# A nanobody against a bacterial peptidyl-prolyl cis-trans isomerase

A glutamate on a surface loop marks this site on the target, a bacterial peptidyl-prolyl cis-trans isomerase. It carries a negative charge beside a largely aromatic and aliphatic surface, and the starting binder, a 121-residue nanobody, approaches it from CDR1, CDR3 and the framework. Nothing here has been measured: all structures and outcomes are computed predictions.

Target sequence: MYKFLVIILIALSFAACKKEEKAQKQEVTPAKPAQLKEIQIPDNVMTTDSGLQYIVLEEGNGVQPQKGQEVSAHYTGMLMSGKKFDSSYDRNEPIVFHVGVGEMIPGFDEGVFTMKTGEKRRLFIPSNLAYGEGGIPGVIPPNATLVFDVELVAVKQ

Starting nanobody sequence: DVQLQESGGGSVQAGGSLTLSCTASGLFVSLYSMGWYRQAPGKERELIATITSGGSPYYKDSVQGRFIITRDNTGDNTKSTVTLQMNRLKPEDTAVYYCNTRDPPFGGETWGQGTRVTVSS

This is the structural model for those sequences.
């Protein structure tokens, strides 16, 4: 299930699941692709002065970091299509960084800076607060709005 | 993989100036945030300055107004050179200075080997 075999794998886009080829290597898109859920920005989204948008998924009850403090956070980064491009959960380790001082892309940095420990947010980061017109070829399209689900795990004293 | 080459450390008398340089090489490295950190003997490593891919600087209060961080990127995004101009140096600025790149939230971080700065009174 997790591990589909490369050798047999099917690559179809417009056709229904049709017969597999014989004697030849199969296309790389075998069965229907996993369904991506496109992400919608809700009408009641919060918008900061920078243009960063967010919603609070779970309130925190801990401290808010001060500028330059070391924090740890879990995250999942997605495109508006719903496609994941990175996650700290895949590494079983939160990221650790100094918040509010430009160590991260501007939208992520601002988003975490305004969170409390234990808070979970969904951030909608416009491209000018992320990777801009260039994107990252093969990973982030040009002018992409990025979506991050973020949990602020700890603030170090 | 990102590779960092630091240079420009050395000895100087108090009140003098030094310029540190860090060249980062790698795919998309010009899109990463970069920074300078320092570690004095017996102390923890501390952040002193950062610069975004777009060239926006941040400075720790203790160096604000004395240090200037600037950045020069290649057009193909494979090289970035960050310069730290350190003016009016004090004995307290004596430390090993480290260059760093980060590509959070992609979880990437690379450190240089460090370059020593000694400021004599």
């Amino acid at each position: 299930m997790y591990k589909f075999l490369v050798i047999i794998l099917i690559a179809l886009s417009f056709a229904a699941c049709k017969k597999e080829e014989k004697a030849q290597k199969q296309e790389v898109t075998p069965a229907k692709p996993a369904q991506l859920k496109e992400i919608q920005i809700p009408d009641n989204v919060m918008t900061t002065d920078s243009g960063l948008q967010y919603i609070v998924l779970e309130e925190g009850n801990g401290v808010q970091p001060q500028k330059g403090q070391e924090v740890s956070a879990h995250y999942t980064g997605m495109l508006m299509s719903g496609k994941k491009f990175d996650s700290s959960y895949d590494r079983n380790e939160p990221i650790v960084f100094h918040v509010g001082v430009g160590e991260m892309i501007p939208g992520f940095d601002e988003g975490v800076f305004t969170m409390k420990t234990g808070e979970k947010r969904r951030l909608f980061i416009p491209s000018n607060l992320a990777y801009g017109e260039g994107g990252i070829p093969g990973v982030i399209p040009p002018n992409a709005t990025l979506v991050f689900d973020v949990e602020l795990v700890a603030v170090k004293q | 993989d990102v590779q960092l080459q630091e240079s420009g450390g050395g000895s100087v008398q108090a009140g003098g100036s030094l310029t540190l340089s860090c060249t980062a090489s790698g795919l998309f490295v010009s899109l990463y945030s970069m920074g300078w950190y320092r570690q004095a003997p017996g102390k923890e490593r501390e952040l002193i300055a950062t610069i975004t891919s777009g060239g926006s600087p941040y400075y720790k209060d203790s160096v604000q107004g004395r240090f200037i961080i600037t950045r020069d990127n290649t057009g193909d995004n494979t090289k970035s050179t960050v310069t730290l101009q350190m003016n009016r140096l004090k004995p307290e600025d004596t430390a090993v200075y480290y260059c760093n790149t980060r590509d959070p939230p992609f979880g990437g971080e690379t450190w240089g080997q460090g370059t020593r700065v000694t400021v004599s009174s």

Residues are numbered sequentially along each chain, not by an antibody scheme. The glutamate is target Glu103, and it meets binder Ser33, Tyr37 and Arg102. Binder CDR3 also reaches toward target Tyr75, Asp86 and Met104, while binder Phe28 rests on target Ile136 and Pro137. Each candidate is built from the current lead, the best design up to that point, and compared with it.

## The CDR3 loop

Under the P104F mutation, interaction with the target is predicted to be favoured. The binder's CDR3 proline contacts only target Met104. Phenylalanine keeps that contact, adds target Tyr75, Ile105, Phe108 and Phe148, and forms a backbone hydrogen bond to target Tyr131. The large ring probably fills a hydrophobic pocket that proline leaves mostly empty. In CDR1, binder Ser33 moves its hydrogen bond from the backbone of target Gly102 to that of Glu103. This candidate becomes the current lead.

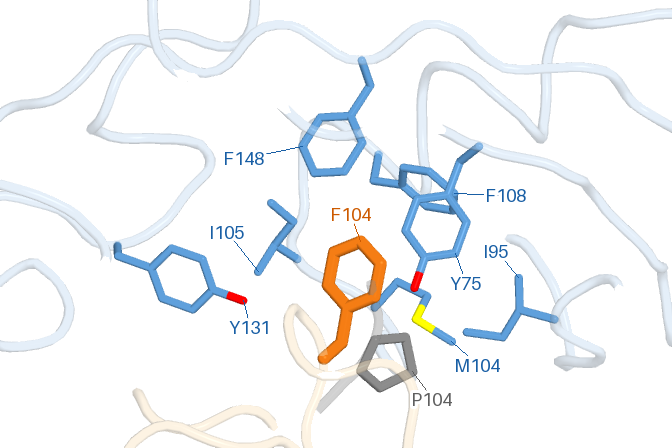
P104F, with the old side chain in gray, the new one in orange and target residues, including Tyr75, Met104, Phe108 and Phe148, in blue. Dashes in these pictures mark polar contacts in a single prediction; the text follows the consensus of the predictions, so the two can differ.

For the candidate combining R102L, F104P and F106V, predicted binding is greatly weakened relative to the current lead. The model cannot place this binder reliably. In the lead, binder Arg102 forms a salt bridge with target Glu103, binder Phe104 occupies the pocket, and binder Phe106 touches target Val139 and hydrogen-bonds through its backbone to target Asp86. The candidate removes a charge and two rings together, so the loss cannot be assigned to one mutation.

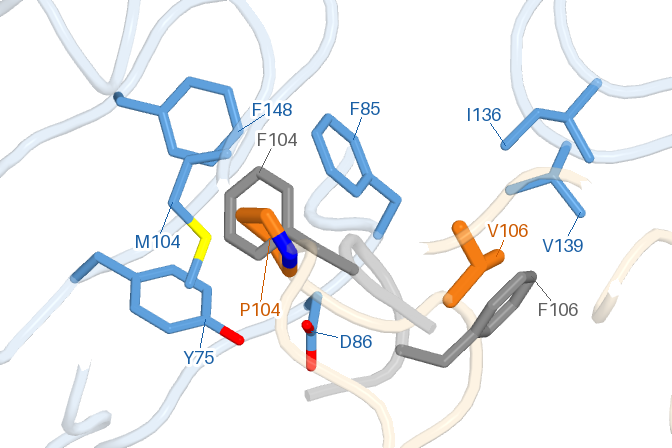
F104P and F106V, shown with target Tyr75, Phe85, Asp86, Met104 and Phe148.

Carrying F28N, R102I and F106R, the binder is expected to bind far worse than the current lead. Again, no dependable complex emerges. Isoleucine at binder position 102 cannot pair with target Glu103, and polar side chains replace the rings that lie against target Ile136 and Pro137 (binder Phe28) and Val139 (binder Phe106). Any of these could contribute, even with binder Phe104 retained.

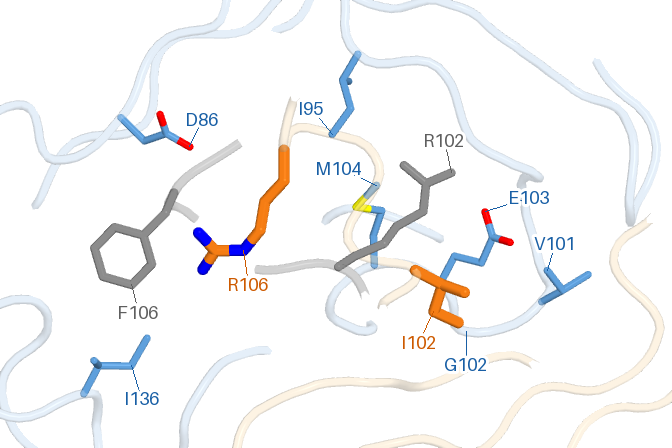
F106R and R102I overlaid on the earlier design's pose, with target Asp86, Glu103, Met104 and Ile136.

What P105D does to modelled binding is weaken it. Binder Pro105 sits against target Phe85 and Tyr131. Aspartate gives up these contacts for a salt bridge with target Arg91 and a backbone hydrogen bond to target Asp86, but also brings its negative charge close to that of Asp86. In this loop context, repulsion and lost packing may outweigh the new bonds. The lead keeps its proline.

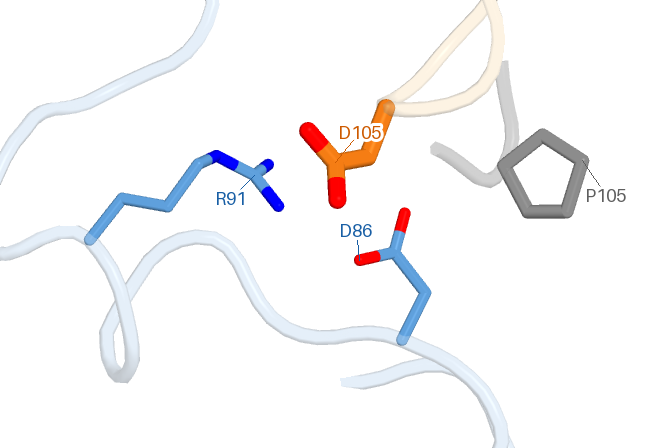
P105D beside target Asp86 and Arg91, with the old binder overlaid on the new pose.

## CDR1 and the neighbouring loops

The F28L candidate gives a predicted loss of affinity. Binder Phe28 spans target Ile136 and Pro137, whereas leucine reaches only Pro137. Both side chains are hydrophobic, which suggests that the size or flat shape of the ring matters on this target loop.

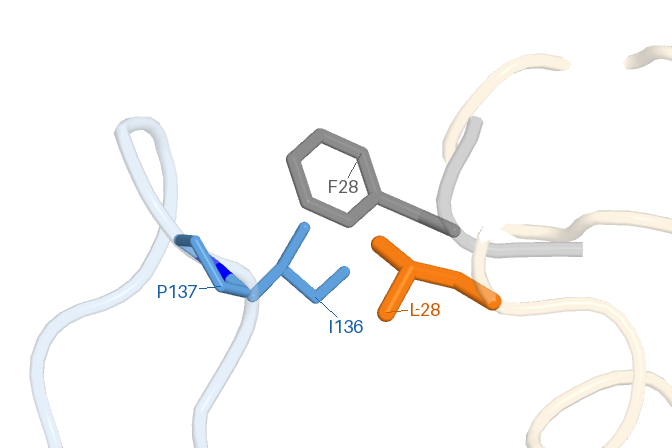
F28L, shown with target Ile136 and Pro137.

With L31S, S33T and F106V together, interaction with the target is predicted to be strongly disfavoured. Binder position 31 trades glancing contacts around target Ile136 for a hydrogen bond to the backbone of target Gly135. However, binder Thr33 loses the serine's hydrogen bond to the target Glu103 backbone, and binder Val106 only grazes target Asp86, with no hold on Val139. Binder framework contacts also disappear, from Glu44 to target Lys156 and from Leu47 to target His98. The disturbance is spread across the interface, and no single cause can be isolated.

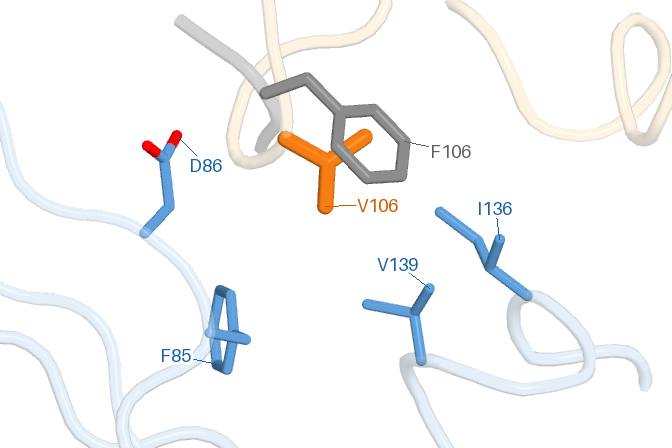
F106V, shown with target Phe85, Asp86, Ile136 and Val139.

For F104T, the computed result is weaker binding than the current lead. Threonine makes none of the binder phenylalanine's pocket contacts and merely brushes target Asp86. Its neighbours loosen too: binder Arg102 leaves target Phe97, and binder Phe106 loses its backbone hydrogen bond to Asp86. A small polar side chain appears unable to seat CDR3 as the ring does, consistent with the earlier advantage of phenylalanine over proline.

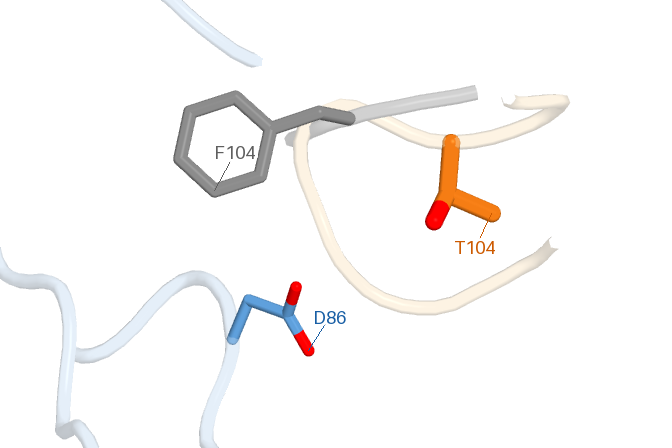
F104T near target Asp86, with the old binder overlaid on the new pose.

Carrying S33L, the binder is predicted to bind far worse than the current lead. This mutation alone leaves the model without a credible arrangement of the complex. Binder Ser33 lies against target Glu103 and hydrogen-bonds to its backbone. Leucine has no hydroxyl and is probably too bulky for so close an approach.

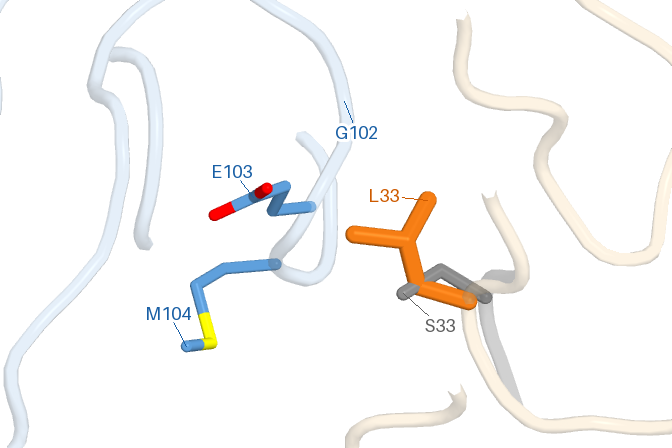
S33L overlaid on the earlier design's pose, with target Gly102, Glu103 and Met104.

The predicted effect of F28S, Y58L and G107V together is to weaken binding sharply. The binder's position becomes uncertain, so only the old contacts offer guidance. Binder Phe28 covers target Ile136 and Pro137, binder Tyr58 in CDR2 lies along target Lys67 and Val101, and binder Gly107 makes a backbone hydrogen bond to target Asp86. Removing two rings and restricting the CDR3 backbone could each be costly.

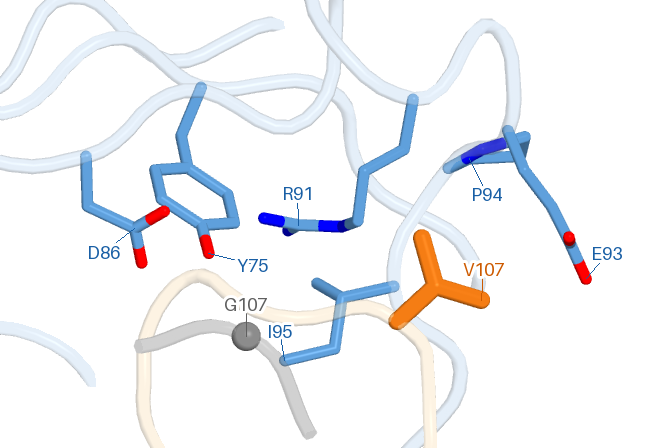
G107V overlaid on the earlier design's pose, with target Tyr75, Asp86, Arg91 and Ile95.

## CDR3 at target Glu103 and Asp86

The R102K candidate yields a predicted gain in affinity. Binder Arg102 forms a salt bridge with target Glu103, hydrogen-bonds to the target Val96 backbone and contacts target Phe97 and Met104. Lysine keeps the positive charge, but in this model shows only packing against Glu103 and Met104, while binder Phe104 picks up target Ile95. The slimmer side chain may let the loop settle better, although the contacts do not clearly explain the gain. The current lead now carries P104F and R102K.

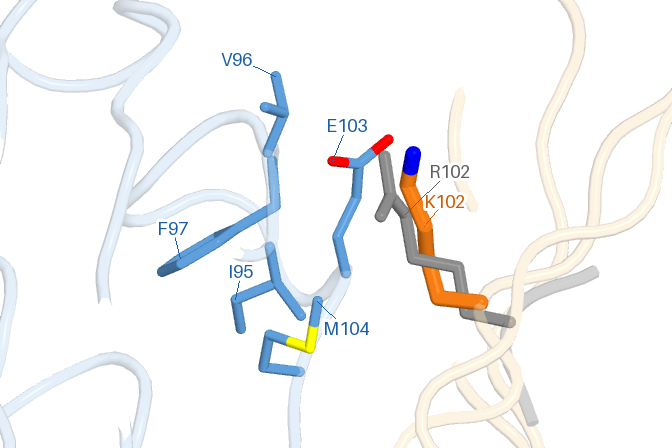
R102K, shown with target Ile95, Val96, Phe97, Glu103 and Met104.

Under the combination D103R, P105D and F106G, interaction with the target is predicted to be strongly favoured. Binder position 103, previously without a stable contact, now skims target Tyr75 and Asp86. Binder Asp105 replaces the proline's packing against target Tyr131 and Ile136 with light contacts, and binder Gly106 exchanges the ring's contact with target Val139 for a backbone hydrogen bond to Asp86. In CDR1, binder Leu31 and Tyr32 take over target Ile136 from binder Phe28.

These modest changes do not account for so large a gain, and no mutation can be credited alone. P105D is unfavourable by itself in an earlier lead, so context evidently matters: the new arginine may offset its charge, and glycine may let the loop rearrange. All three mutations enter the current lead, in which binder Lys102 forms a salt bridge with target Glu103.

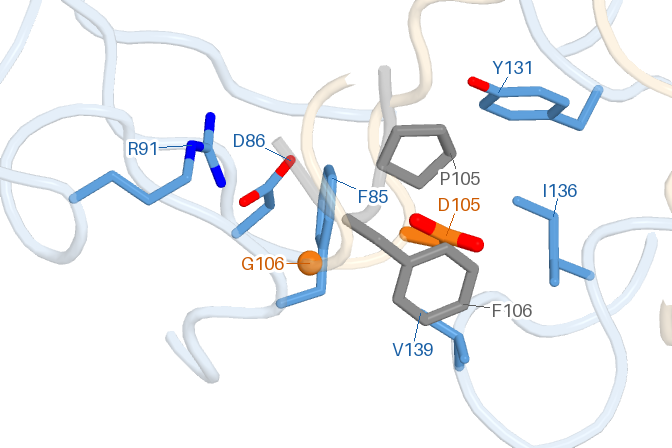
P105D and F106G, shown with target Phe85, Asp86, Arg91, Tyr131 and Ile136.

## CDR2, CDR1 and the CDR3 loop

For T52W, predicted binding is much weaker than that of the current lead. Binder Thr52, in CDR2, only just reaches target Gly102. Tryptophan extends to target Met104, Ile105 and Tyr131, but binder Ser33 loses both its hydrogen bond to the Gly102 backbone and its contact with target Glu103, and binder Tyr32 leaves target Ile136. The bulky ring seems to make its contacts by displacing CDR1. Threonine is retained.

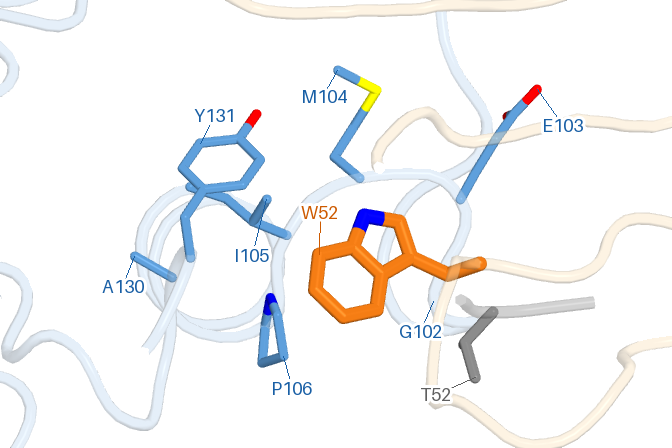
T52W, shown with target Gly102, Glu103, Met104, Ile105 and Tyr131.

Carrying L31M, G106R and G108L, the binder is expected to bind much worse than the current lead. Binder position 31 shifts from target Ile136 to Tyr131, binder Arg106 keeps the backbone hydrogen bond to target Asp86, and binder Leu108 loses the glycine's faint contact with target Arg91. New backbone hydrogen bonds appear in CDR3, but binder Tyr37 and Lys102 lose target His98 and Phe97, respectively. Replacing two glycines may strain the loop, though the contacts do not settle the cause.

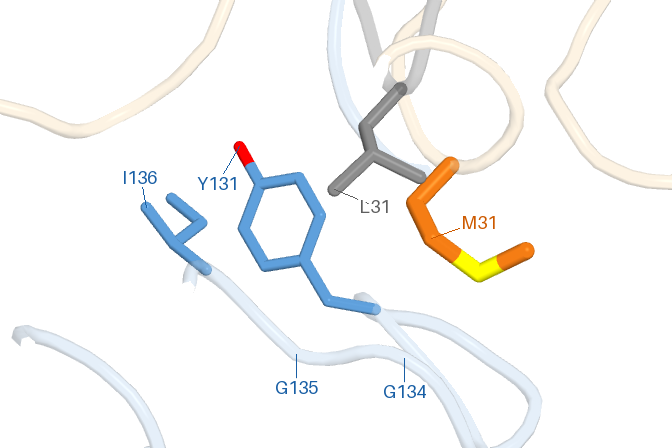
L31M, shown with target Tyr131, Gly134, Gly135 and Ile136.

What F28V, K102N and F104K together do to modelled binding is weaken it severely. No trustworthy binding mode is found. Binder position 28 loses the ring that contacts target Pro137, asparagine at 102 cannot form a salt bridge with target Glu103, and lysine at 104 would bring a charge into the hydrophobic pocket. Each is a plausible liability, but their effects cannot be separated.

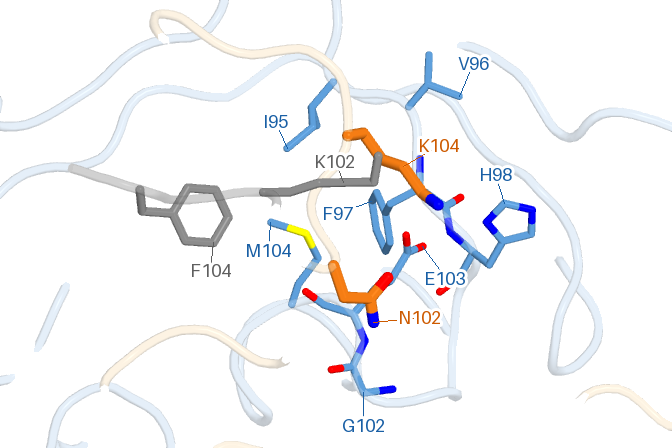
F104K and K102N overlaid on the earlier design's pose, with target Ile95, Phe97, Glu103 and Met104.

The candidate with F28N, K102L and F104P shows a large predicted loss of affinity. Its placement on the target is likewise unresolved. The same binder positions change: the ring beside target Pro137 becomes a polar amide, the partner of target Glu103 becomes hydrophobic, and the pocket residue reverts to proline. A different set of replacements thus fares similarly, which supports the importance of these positions as a group.

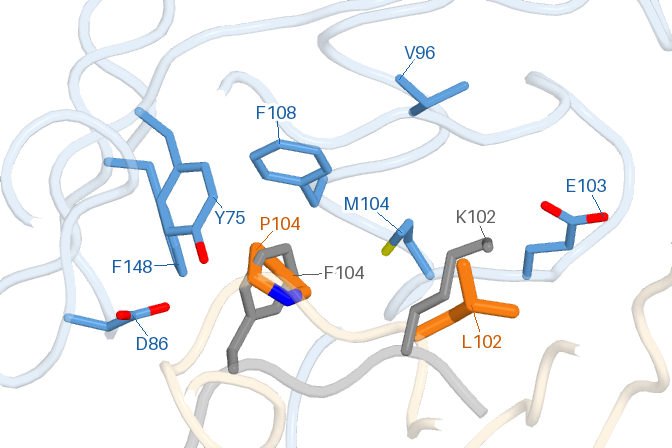
F104P and K102L, shown with target Tyr75, Glu103, Met104, Phe108 and Phe148.

Under the G108D mutation, interaction with the target is predicted to be heavily disfavoured. Binder Gly108 lies just within reach of target Arg91, so an aspartate might seem well placed to pair with it, yet the model finds no reliable complex. The glycine's slight contact does not explain this. CDR3 may need the backbone freedom or the small size of glycine here, which would also fit the candidate containing G108L.

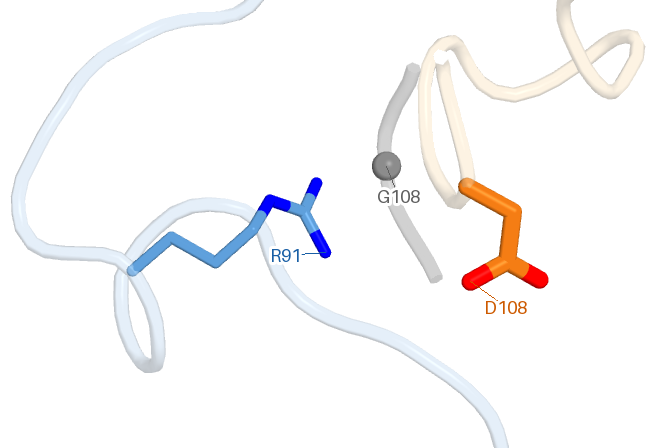
G108D overlaid on the earlier design's pose, with target Arg91.

For G106E, computed binding falls far below that of the current lead. Binder Gly106 hydrogen-bonds through its backbone to target Asp86, whereas glutamate holds no lasting contact with the target. Binder Lys102 also loses its salt bridge with target Glu103, although binder Phe28 regains target Ile136. A further negative charge next to binder Asp105 and near target Asp86 probably pushes the loop out of position. The lead keeps its glycine.

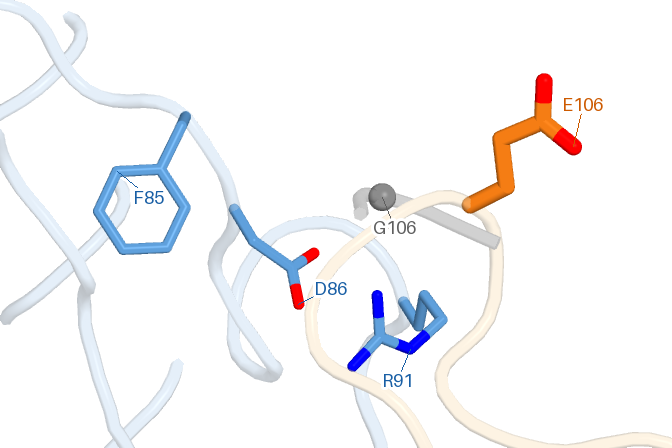
G106E, shown with target Phe85, Asp86 and Arg91.

## The resulting interface

The best design carries R102K, D103R, P104F, P105D and F106G, all in CDR3. It is predicted to bind far better than the starting nanobody, and its interface is modelled with confidence.

Final nanobody sequence: DVQLQESGGGSVQAGGSLTLSCTASGLFVSLYSMGWYRQAPGKERELIATITSGGSPYYKDSVQGRFIITRDNTGDNTKSTVTLQMNRLKPEDTAVYYCNTKRFDGGGETWGQGTRVTVSS

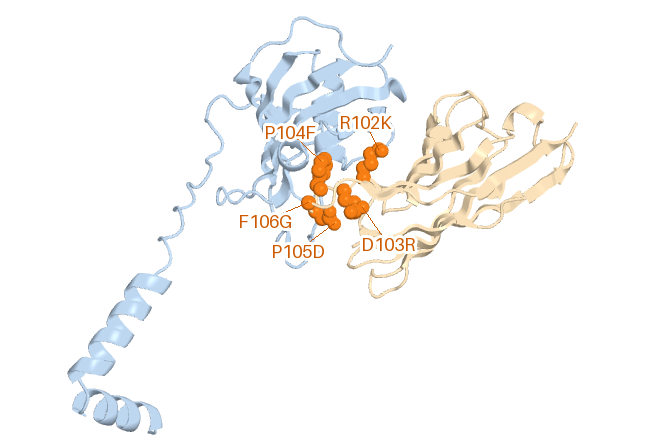
The whole final complex, with the target in pale blue, the binder in pale orange and the side chains that differ from the start as orange spheres.

The predictions favour a large aromatic residue at binder position 104, where phenylalanine fills the pocket of target Tyr75, Met104, Ile105, Phe108 and Phe148 better than proline or threonine. Beside it they favour a positive charge facing target Glu103, with lysine ahead of arginine at binder position 102. Uncharged replacements there fare poorly, though they appear only alongside other mutations. Binder Ser33 supplies a small hydrogen-bonding side chain against the same target loop.

Around this core, phenylalanine is preferred to leucine at binder position 28, and in the final model it joins binder Leu31 and Tyr32 in covering target Ile136 and Pro137. Binder Tyr37, Glu44, Leu47, Thr50 and Tyr58 complete the modelled interface, but are not tested individually. Near target Asp86, the predictions favour binder Arg103, Asp105 and Gly106 as a set, with glycine kept at 108.

The changes to avoid, according to the predictions, are bulky side chains at binder positions 33 and 52, acidic ones at 106 and 108, and aspartate at 105 without its accompanying mutations. New contacts are a poor bargain in these models when they displace those that seat CDR1 and CDR3.